Biochemist: The target is a bacterial oxidative damage protection protein, and the binder is a 70-residue minibinder.

Target sequence: MATLKCSRCGQEREAVTNVAFYTGDVKDKLMANACQVCWDEWIKMQIMIINEYRLNLMDPKTDEFLNKQVLAFFNLDGGAKQASVDYVPPEGAE

Starting binder: SMEEMLKGFKPEVVKIFYKVEDALQNNASEKELKRILKEIEDLVDKVKMKDEKKVLKHLYFLVQQQLISQ

This is the structural model for those sequences.
Amino acid sequence: MATLKCSRCGQEREAVTNVAFYTGDVKDKLMANACQVCWDEWIKMQIMIINEYRLNLMDPKTDEFLNKQVLAFFNLDGGAKQASVDYVPPEGAE
Amino acid sequence: SMEEMLKGFKPEVVKIFYKVEDALQNNASEKELKRILKEIEDLVDKVKMKDEKKVLKHLYFLVQQQLISQ
């Protein structure tokens, strides 16, 4: 049973085993840093994002956008952490 | 058309397409929907065709959405 310290919740928990359609570097980061509990929460968030932004799953720009959002959700984007992953940060703080 | 898009797809991709369609139409149980998610996950690594992967991604999202709504 593989465990890791989750980059989002900070707890030592079972690692996610399948990140579905994420590939490449994003997949590698998720598999190394995301617990299953937080991954399940991301799936709920992903559904909400797709519906609110009316994203077309056939559009490669959707993949690009979701890659950015999932990395931010797990604190793996190298940028400033915002209060909500569904909100673009306001200017001026950076 | 959908029928034309499915021409040339692996039989297992066509099968899962109709399985998802039936499951959503008949309000399949949470257990069955989770089983379908697993089937799609296992299948995505076996397909190489770009259009097959896109269809599988769409089906996966629809099943996930149905699960959340229950």

Where is the site?

Structural biologist: It spans a target loop bearing Asn18, Ala20 and Phe21, a helix bearing Ile43, Lys44, Ile47, Ile50 and Asn51, and the stretch from Leu57 to Asp63. The binder meets it with helices 3 and 4. Nothing here is measured: the structures are predicted, and each effect is judged from the computed interface. Each design is compared with its parent, the best so far.

Biochemist: What do Lys57Ile and Phe61Glu do in binder helix 4?

Structural biologist: Predicted affinity falls sharply, and no reliable pose emerges. In the parent, Lys57 touches target Phe21 and forms a salt bridge with target Asp63, while Phe61 rests on the target's Ile47, Ile50 and Leu57. Losing the bridge and putting a charge against that greasy patch could both hurt.

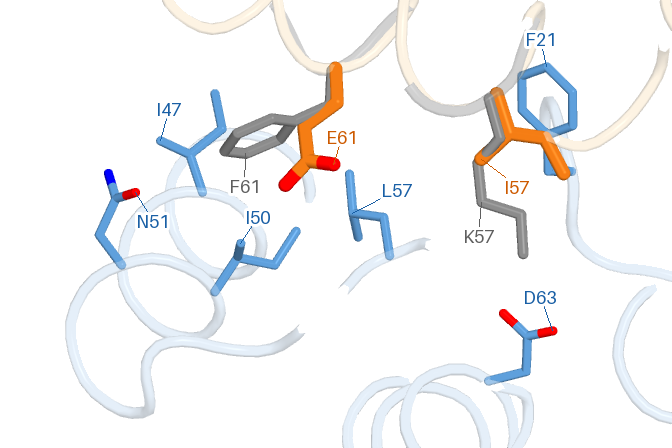
Phe61Glu and Lys57Ile, laid onto the parent's pose near target Phe21, Ile47, Ile50 and Asp63, with old side chains gray, new ones orange and target residues blue. These views use one predicted model apiece and draw its polar contacts as dashes; a bond that most other predictions lack is treated as absent in the text.

Biochemist: And Lys54Arg with Phe61Asp?

Structural biologist: This scores far below the parent, again without a dependable pose. Lys54 lies against target Met58 in the parent, and arginine keeps its charge. The likelier problem is aspartate, which is costly to bury where Phe61 sat.

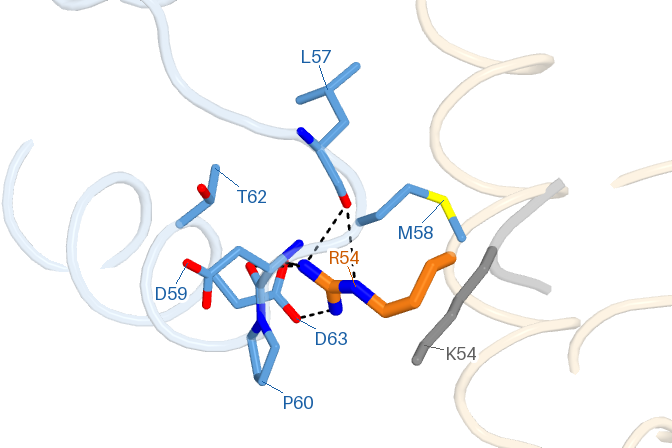
Lys54Arg near target Met58, Pro60 and Asp63.

Biochemist: What about Glu41Gln in helix 3, with Gln64Phe in helix 4?

Structural biologist: The calculation strongly disfavors them and cannot place the binder with confidence. The parent's Glu41 touches target Asn18, and its Gln64 touches target Ile43. A phenyl ring may be too bulky there, but the mutations cannot be separated.

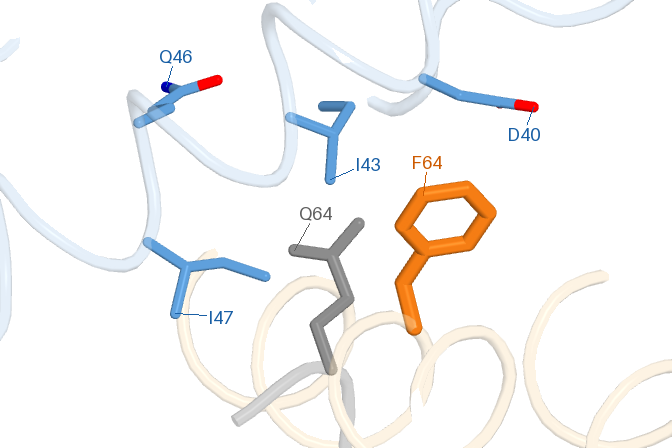
Gln64Phe near target Asp40, Ile43, Gln46 and Ile47.

Biochemist: How does Lys54Arg fare with Ile68Val, near the binder's C-terminus?

Structural biologist: Predicted affinity rises, and this becomes the parent. Arg54 keeps the contact with target Met58, reaches Pro60 and adds a salt bridge to Asp63. The smaller Val68 still covers target Lys44 and Ile47. Arginine's reach is a plausible cause, though valine may contribute. This also points to Phe61Asp as the earlier liability.

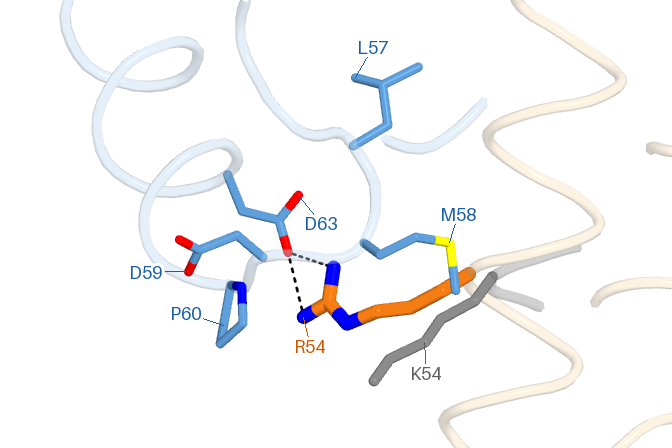
Lys54Arg beside target Met58, Pro60 and Asp63.

Biochemist: What happens with Lys50Glu and His58Tyr in helix 4?

Structural biologist: Predicted affinity increases, so both are carried forward. The contacts don't explain why: binder position 50 has no persistent partner on the target either way, and Tyr58 only grazes target Leu57, as histidine does in the parent.

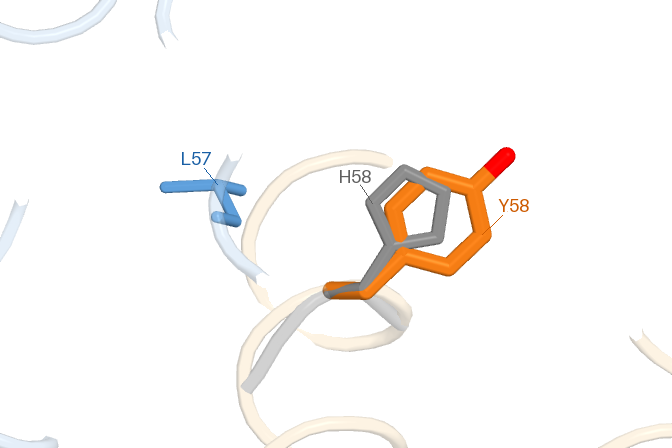
His58Tyr near target Leu57.

Biochemist: And Phe61Tyr with Gln65Asn, in the same helix?

Structural biologist: Predicted affinity is lower, so the parent stays. Tyr61 keeps phenylalanine's hydrophobic partners and adds a hydrogen bond to target Asn51. Asn65 retains glutamine's bond to that residue and touches target Ile47. Extra contacts need not help; perhaps burying the hydroxyl or shortening the amide side chain costs more than they return.

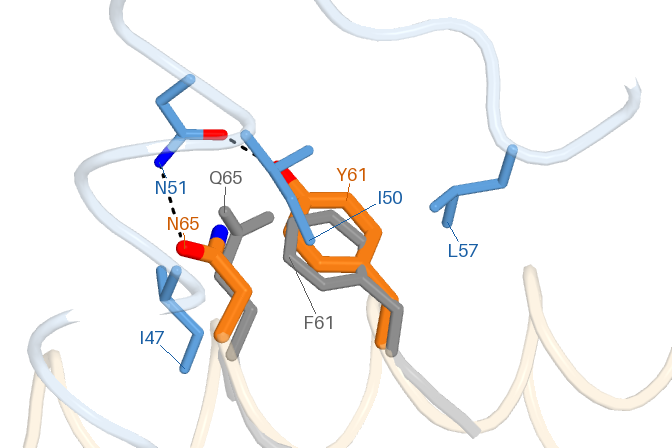
Phe61Tyr and Gln65Asn with target Ile47, Ile50, Asn51 and Leu57.

Biochemist: Suppose the basic residues trade places, Arg54Lys and Lys57Arg?

Structural biologist: Predicted affinity is essentially unchanged, and the parent is kept. Both positions still pair with target Asp63. Lys54 holds target Met58 but loses Pro60, while Arg57 lies on target Phe21 as lysine did. Either arrangement seems to suit the acidic partner.

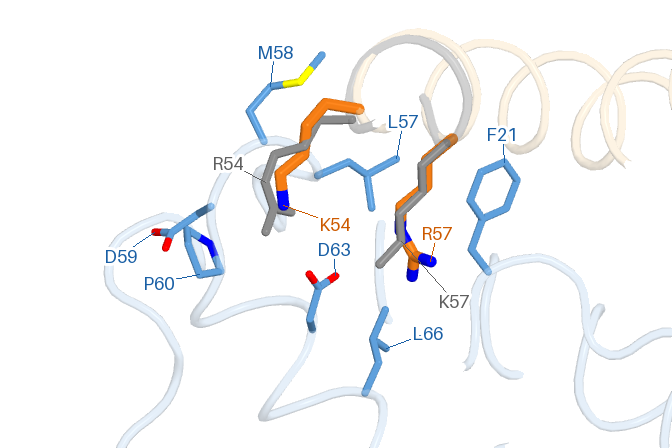
Arg54Lys and Lys57Arg around target Phe21, Met58, Pro60 and Asp63.

Biochemist: What about Lys57Arg with Asp51Lys, also in helix 4?

Structural biologist: That scores above the parent and replaces it. Arg57 preserves the contacts with target Phe21 and Asp63, and binder Tyr58 now settles against target Met58. Neither Asp51 nor Lys51 engages the target steadily. A more positive binder surface may suit the region around target Asp63, but neither mutation can take sole credit.

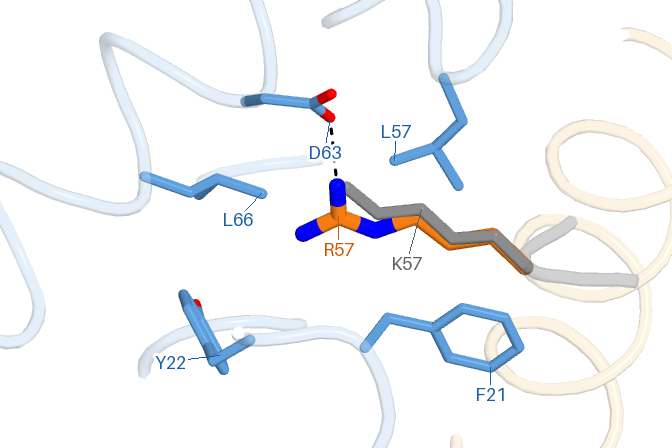
Lys57Arg with target Phe21, Tyr22, Leu57, Asp63 and Leu66.

Biochemist: What do Lys15Arg in helix 2 and Gln66Arg in helix 4 do?

Structural biologist: Predicted affinity holds level, and neither is adopted. That fits positions with no lasting target contact before or after mutation.

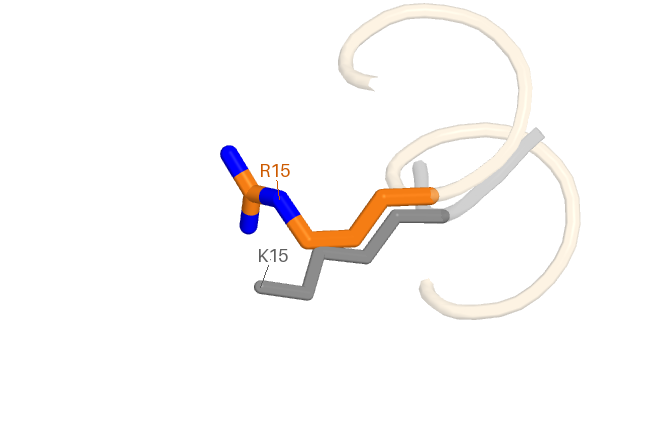
Lys15Arg, with no target residue close enough to draw.

Biochemist: And Val44Leu in helix 3, with Leu59Thr in helix 4?

Structural biologist: Predicted affinity decreases steeply. Val44 sits against target Phe21, whereas Leu44 finds no stable partner, and binder Ile40 and Leu56 lose that ring too. Binder Arg54 gives up the parent's hydrogen bond to the backbone of target Leu57, although Val55 gains target Met58. Position 59 makes no regular target contact, but threonine could weaken the helix.

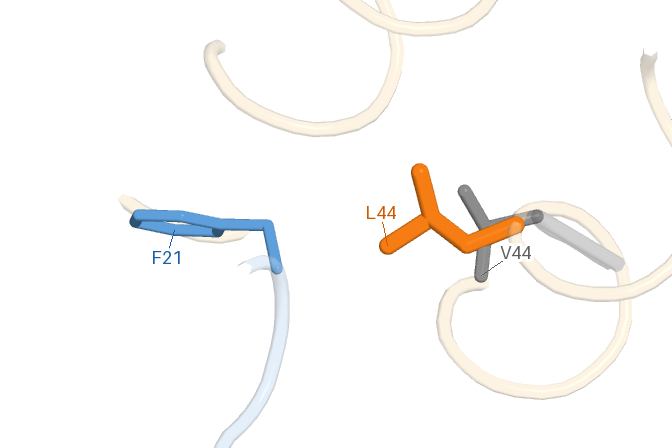
Val44Leu near target Phe21.

Biochemist: What if Val44Leu comes with Glu30Ala, also in helix 3?

Structural biologist: It scores far below the parent too. Position 30 stays off the interface, and Leu44 touches target Ala20 instead of Phe21. Binder Ile40 and Leu56 again lose the ring, and Arg54 its backbone bond. The repeated pattern suggests that leucine is too large for the cluster around target Phe21.

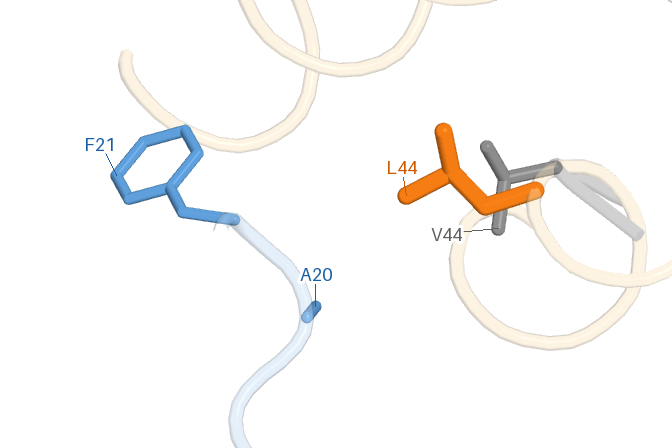
Val44Leu near target Ala20 and Phe21.

Biochemist: How do Arg57Met and Gln64Phe fare?

Structural biologist: They are heavily disfavored by the calculation. Met57 still lies on target Phe21 but cannot form arginine's salt bridge with Asp63. Phe64 touches target Ile43, as glutamine does. The missing charge is a natural suspect, though Gln64Phe also appeared in an earlier poorly scoring design.

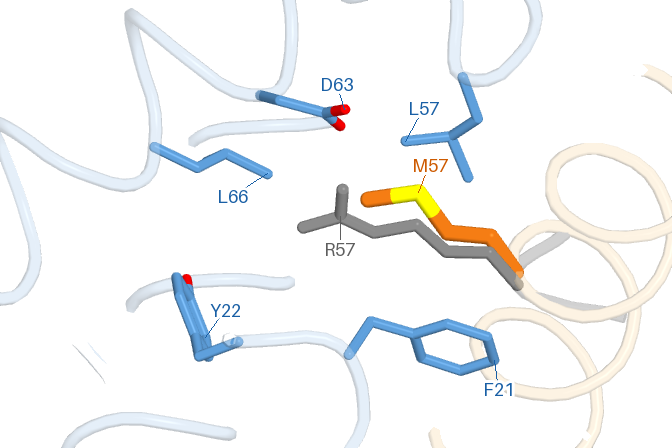
Arg57Met with target Phe21, Tyr22, Leu57 and Asp63.

Biochemist: And Glu41Ile with Arg57Tyr?

Structural biologist: Predicted affinity is much lower. Ile41 trades glutamate's hydrogen bond to target Asn18 for packing against Ala20 and Phe21. Tyr57 keeps target Phe21 but loses the bridge to Asp63. Hydrophobic contact apparently fails to replace those polar pairings.

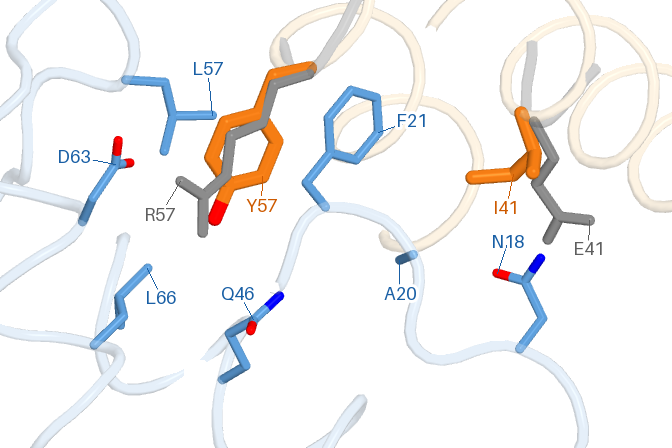
Arg57Tyr and Glu41Ile near target Asn18, Ala20, Phe21 and Asp63.

Biochemist: What about Glu41Gln with Gln65Tyr?

Structural biologist: Predicted affinity falls a long way. Gln41 still hydrogen-bonds to target Asn18, with less packing. Tyr65 lies on target Lys44 and Ile47 without glutamine's bond to Asn51. Binder Phe61 exchanges target Ile47 for Gln46, and Tyr58 loses target Met58, so the larger ring may be displacing helix 4.

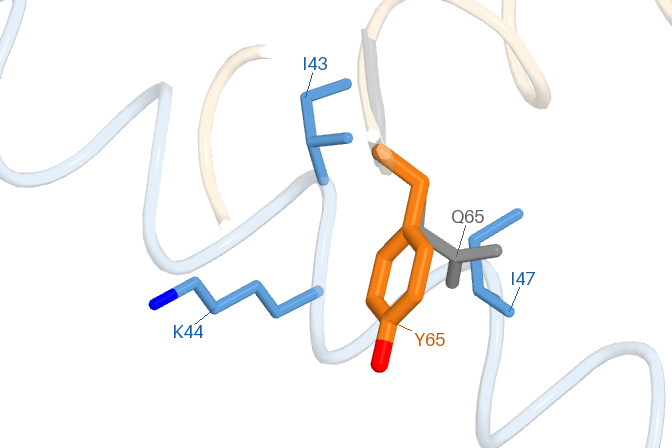
Gln65Tyr near target Ile43, Lys44 and Ile47, with the old binder laid onto the new pose.

Biochemist: What comes of Arg54Leu with Phe61Tyr?

Structural biologist: The design scores well below the parent, a large loss. Leu54 still covers target Met58 and Pro60 but lacks the salt bridge and backbone bond, the latter passing to binder Arg57. Tyr61 shifts from target Ile47 to Gln46, and binder Gln65 loses its bond to target Asn51. Either mutation could be responsible.

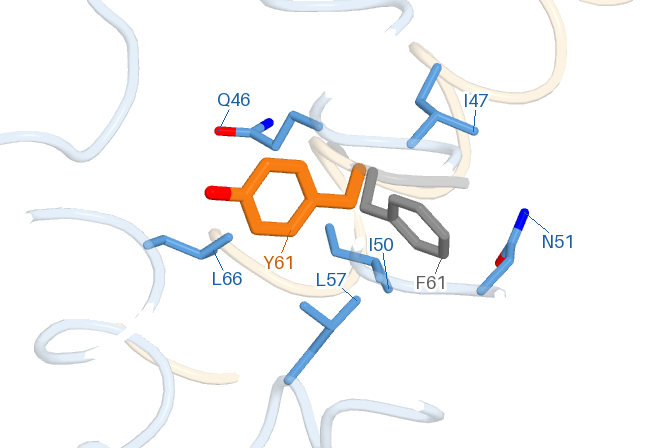
Phe61Tyr among target Gln46, Ile47, Ile50, Asn51 and Leu57.

Biochemist: And Arg57Ile with Gln64Ile?

Structural biologist: The calculation disfavors them by a wide margin. Ile57 keeps target Phe21 without the bridge to Asp63, and Ile64 adds target Ile47 to Ile43. Meanwhile binder Ile40 and Leu56 leave target Phe21, and Glu41 stops packing against target Asn18. The lost charge may loosen the fit along that loop.

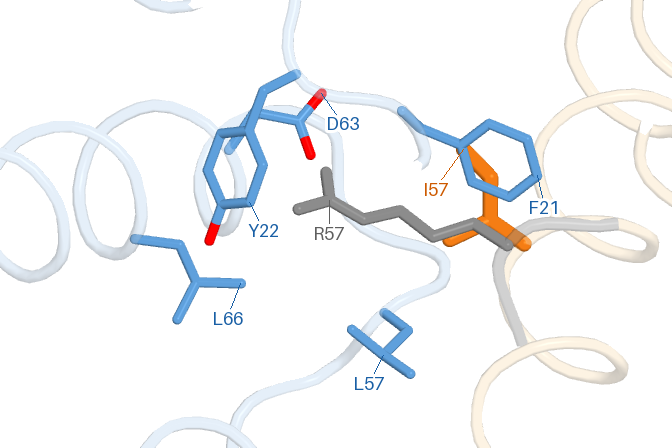
Arg57Ile with target Phe21, Tyr22, Leu57 and Asp63.

Biochemist: What do Tyr60Phe and Gln65Asn do in helix 4?

Structural biologist: Predicted affinity decreases greatly. Phe60 retains tyrosine's contacts with target Ala20 and Phe21, but Asn65 only brushes target Ile47 and Asn51, and binder Ile40 loses target Phe21. Asparagine kept the hydrogen bond earlier, so its shorter reach may make that bond fragile rather than impossible. The missing hydroxyl could matter too.

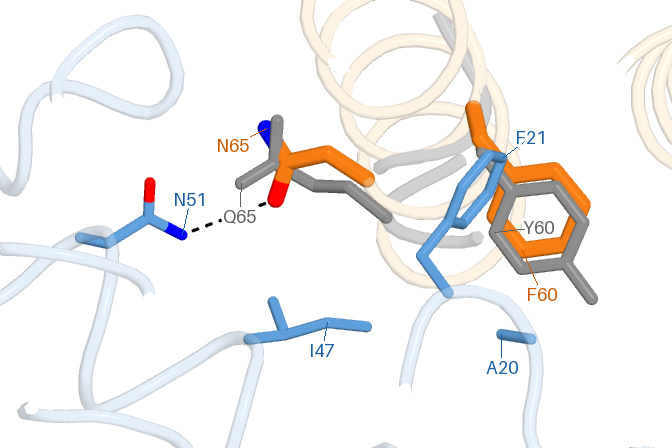
Tyr60Phe and Gln65Asn with target Ala20, Phe21, Ile47 and Asn51.

Biochemist: How about Arg54Lys with Tyr58Ile?

Structural biologist: Predicted affinity stays about the same, and the parent stands. Lys54 keeps only target Met58, without the salt bridge or backbone bond, and binder Gln65 slips off target Ile47. Ile58 adds target Leu57 to Met58. That packing may compensate, or arginine's extra contacts may be dispensable.

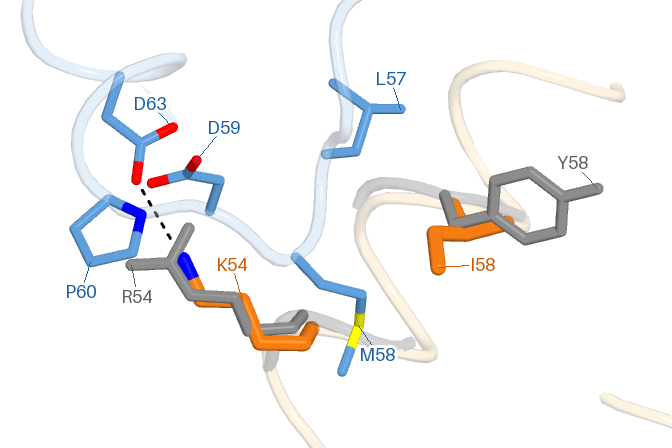
Arg54Lys and Tyr58Ile near target Leu57, Met58, Pro60 and Asp63.

Biochemist: And Glu41Met with Leu56Val, in helices 3 and 4?

Structural biologist: Predicted affinity is far lower. Met41 touches target Asn18 but loses glutamate's hydrogen bond. Val56 still reaches target Phe21, yet binder Ile40 no longer does, and Arg54 loses its backbone bond. A lost polar anchor and a smaller side chain in the cluster could each contribute.

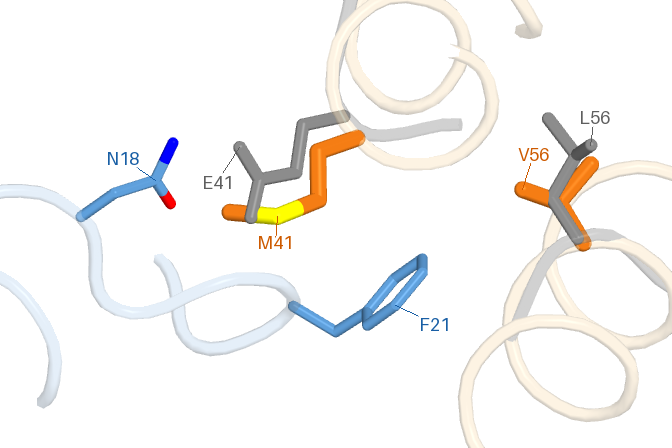
Glu41Met and Leu56Val near target Asn18 and Phe21.

Biochemist: Which design is best overall?

Structural biologist: The one carrying Lys50Glu, Asp51Lys, Lys54Arg, Lys57Arg, His58Tyr and Ile68Val. It scores far above the start and has a confidently predicted interface.

Its sequence is: SMEEMLKGFKPEVVKIFYKVEDALQNNASEKELKRILKEIEDLVDKVKMEKEKRVLRYLYFLVQQQLVSQ

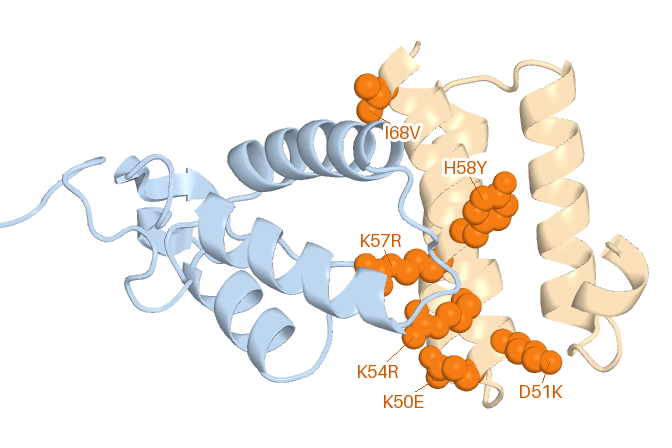
The whole final complex, with the target pale blue, the binder pale orange and side chains that differ from the start as orange spheres.

Biochemist: So what does this target want from a binder?

Structural biologist: The predictions favor close hydrophobic packing flanked by polar partners, though paired mutations leave individual roles inferred. Target Phe21 is best served by binder Ile40, Val44, Leu56 and Tyr60, and the target's Ile47, Ile50 and Leu57 by binder Phe61. Binder position 57 should be arginine or lysine, able to lie along target Phe21 and pair with Asp63. Position 54 also suits a long basic side chain, and 58 accepts tyrosine or isoleucine against target Met58.

Around these, the calculation favors binder Glu41 at target Asn18, Gln64 at target Ile43, Gln65 at target Asn51 and Val68 at target Lys44 and Ile47. It argues against an acid or tyrosine at binder position 61, leucine at 44, uncharged residues at 54 or 57, and hydrophobic replacements at 41, 64 or 65.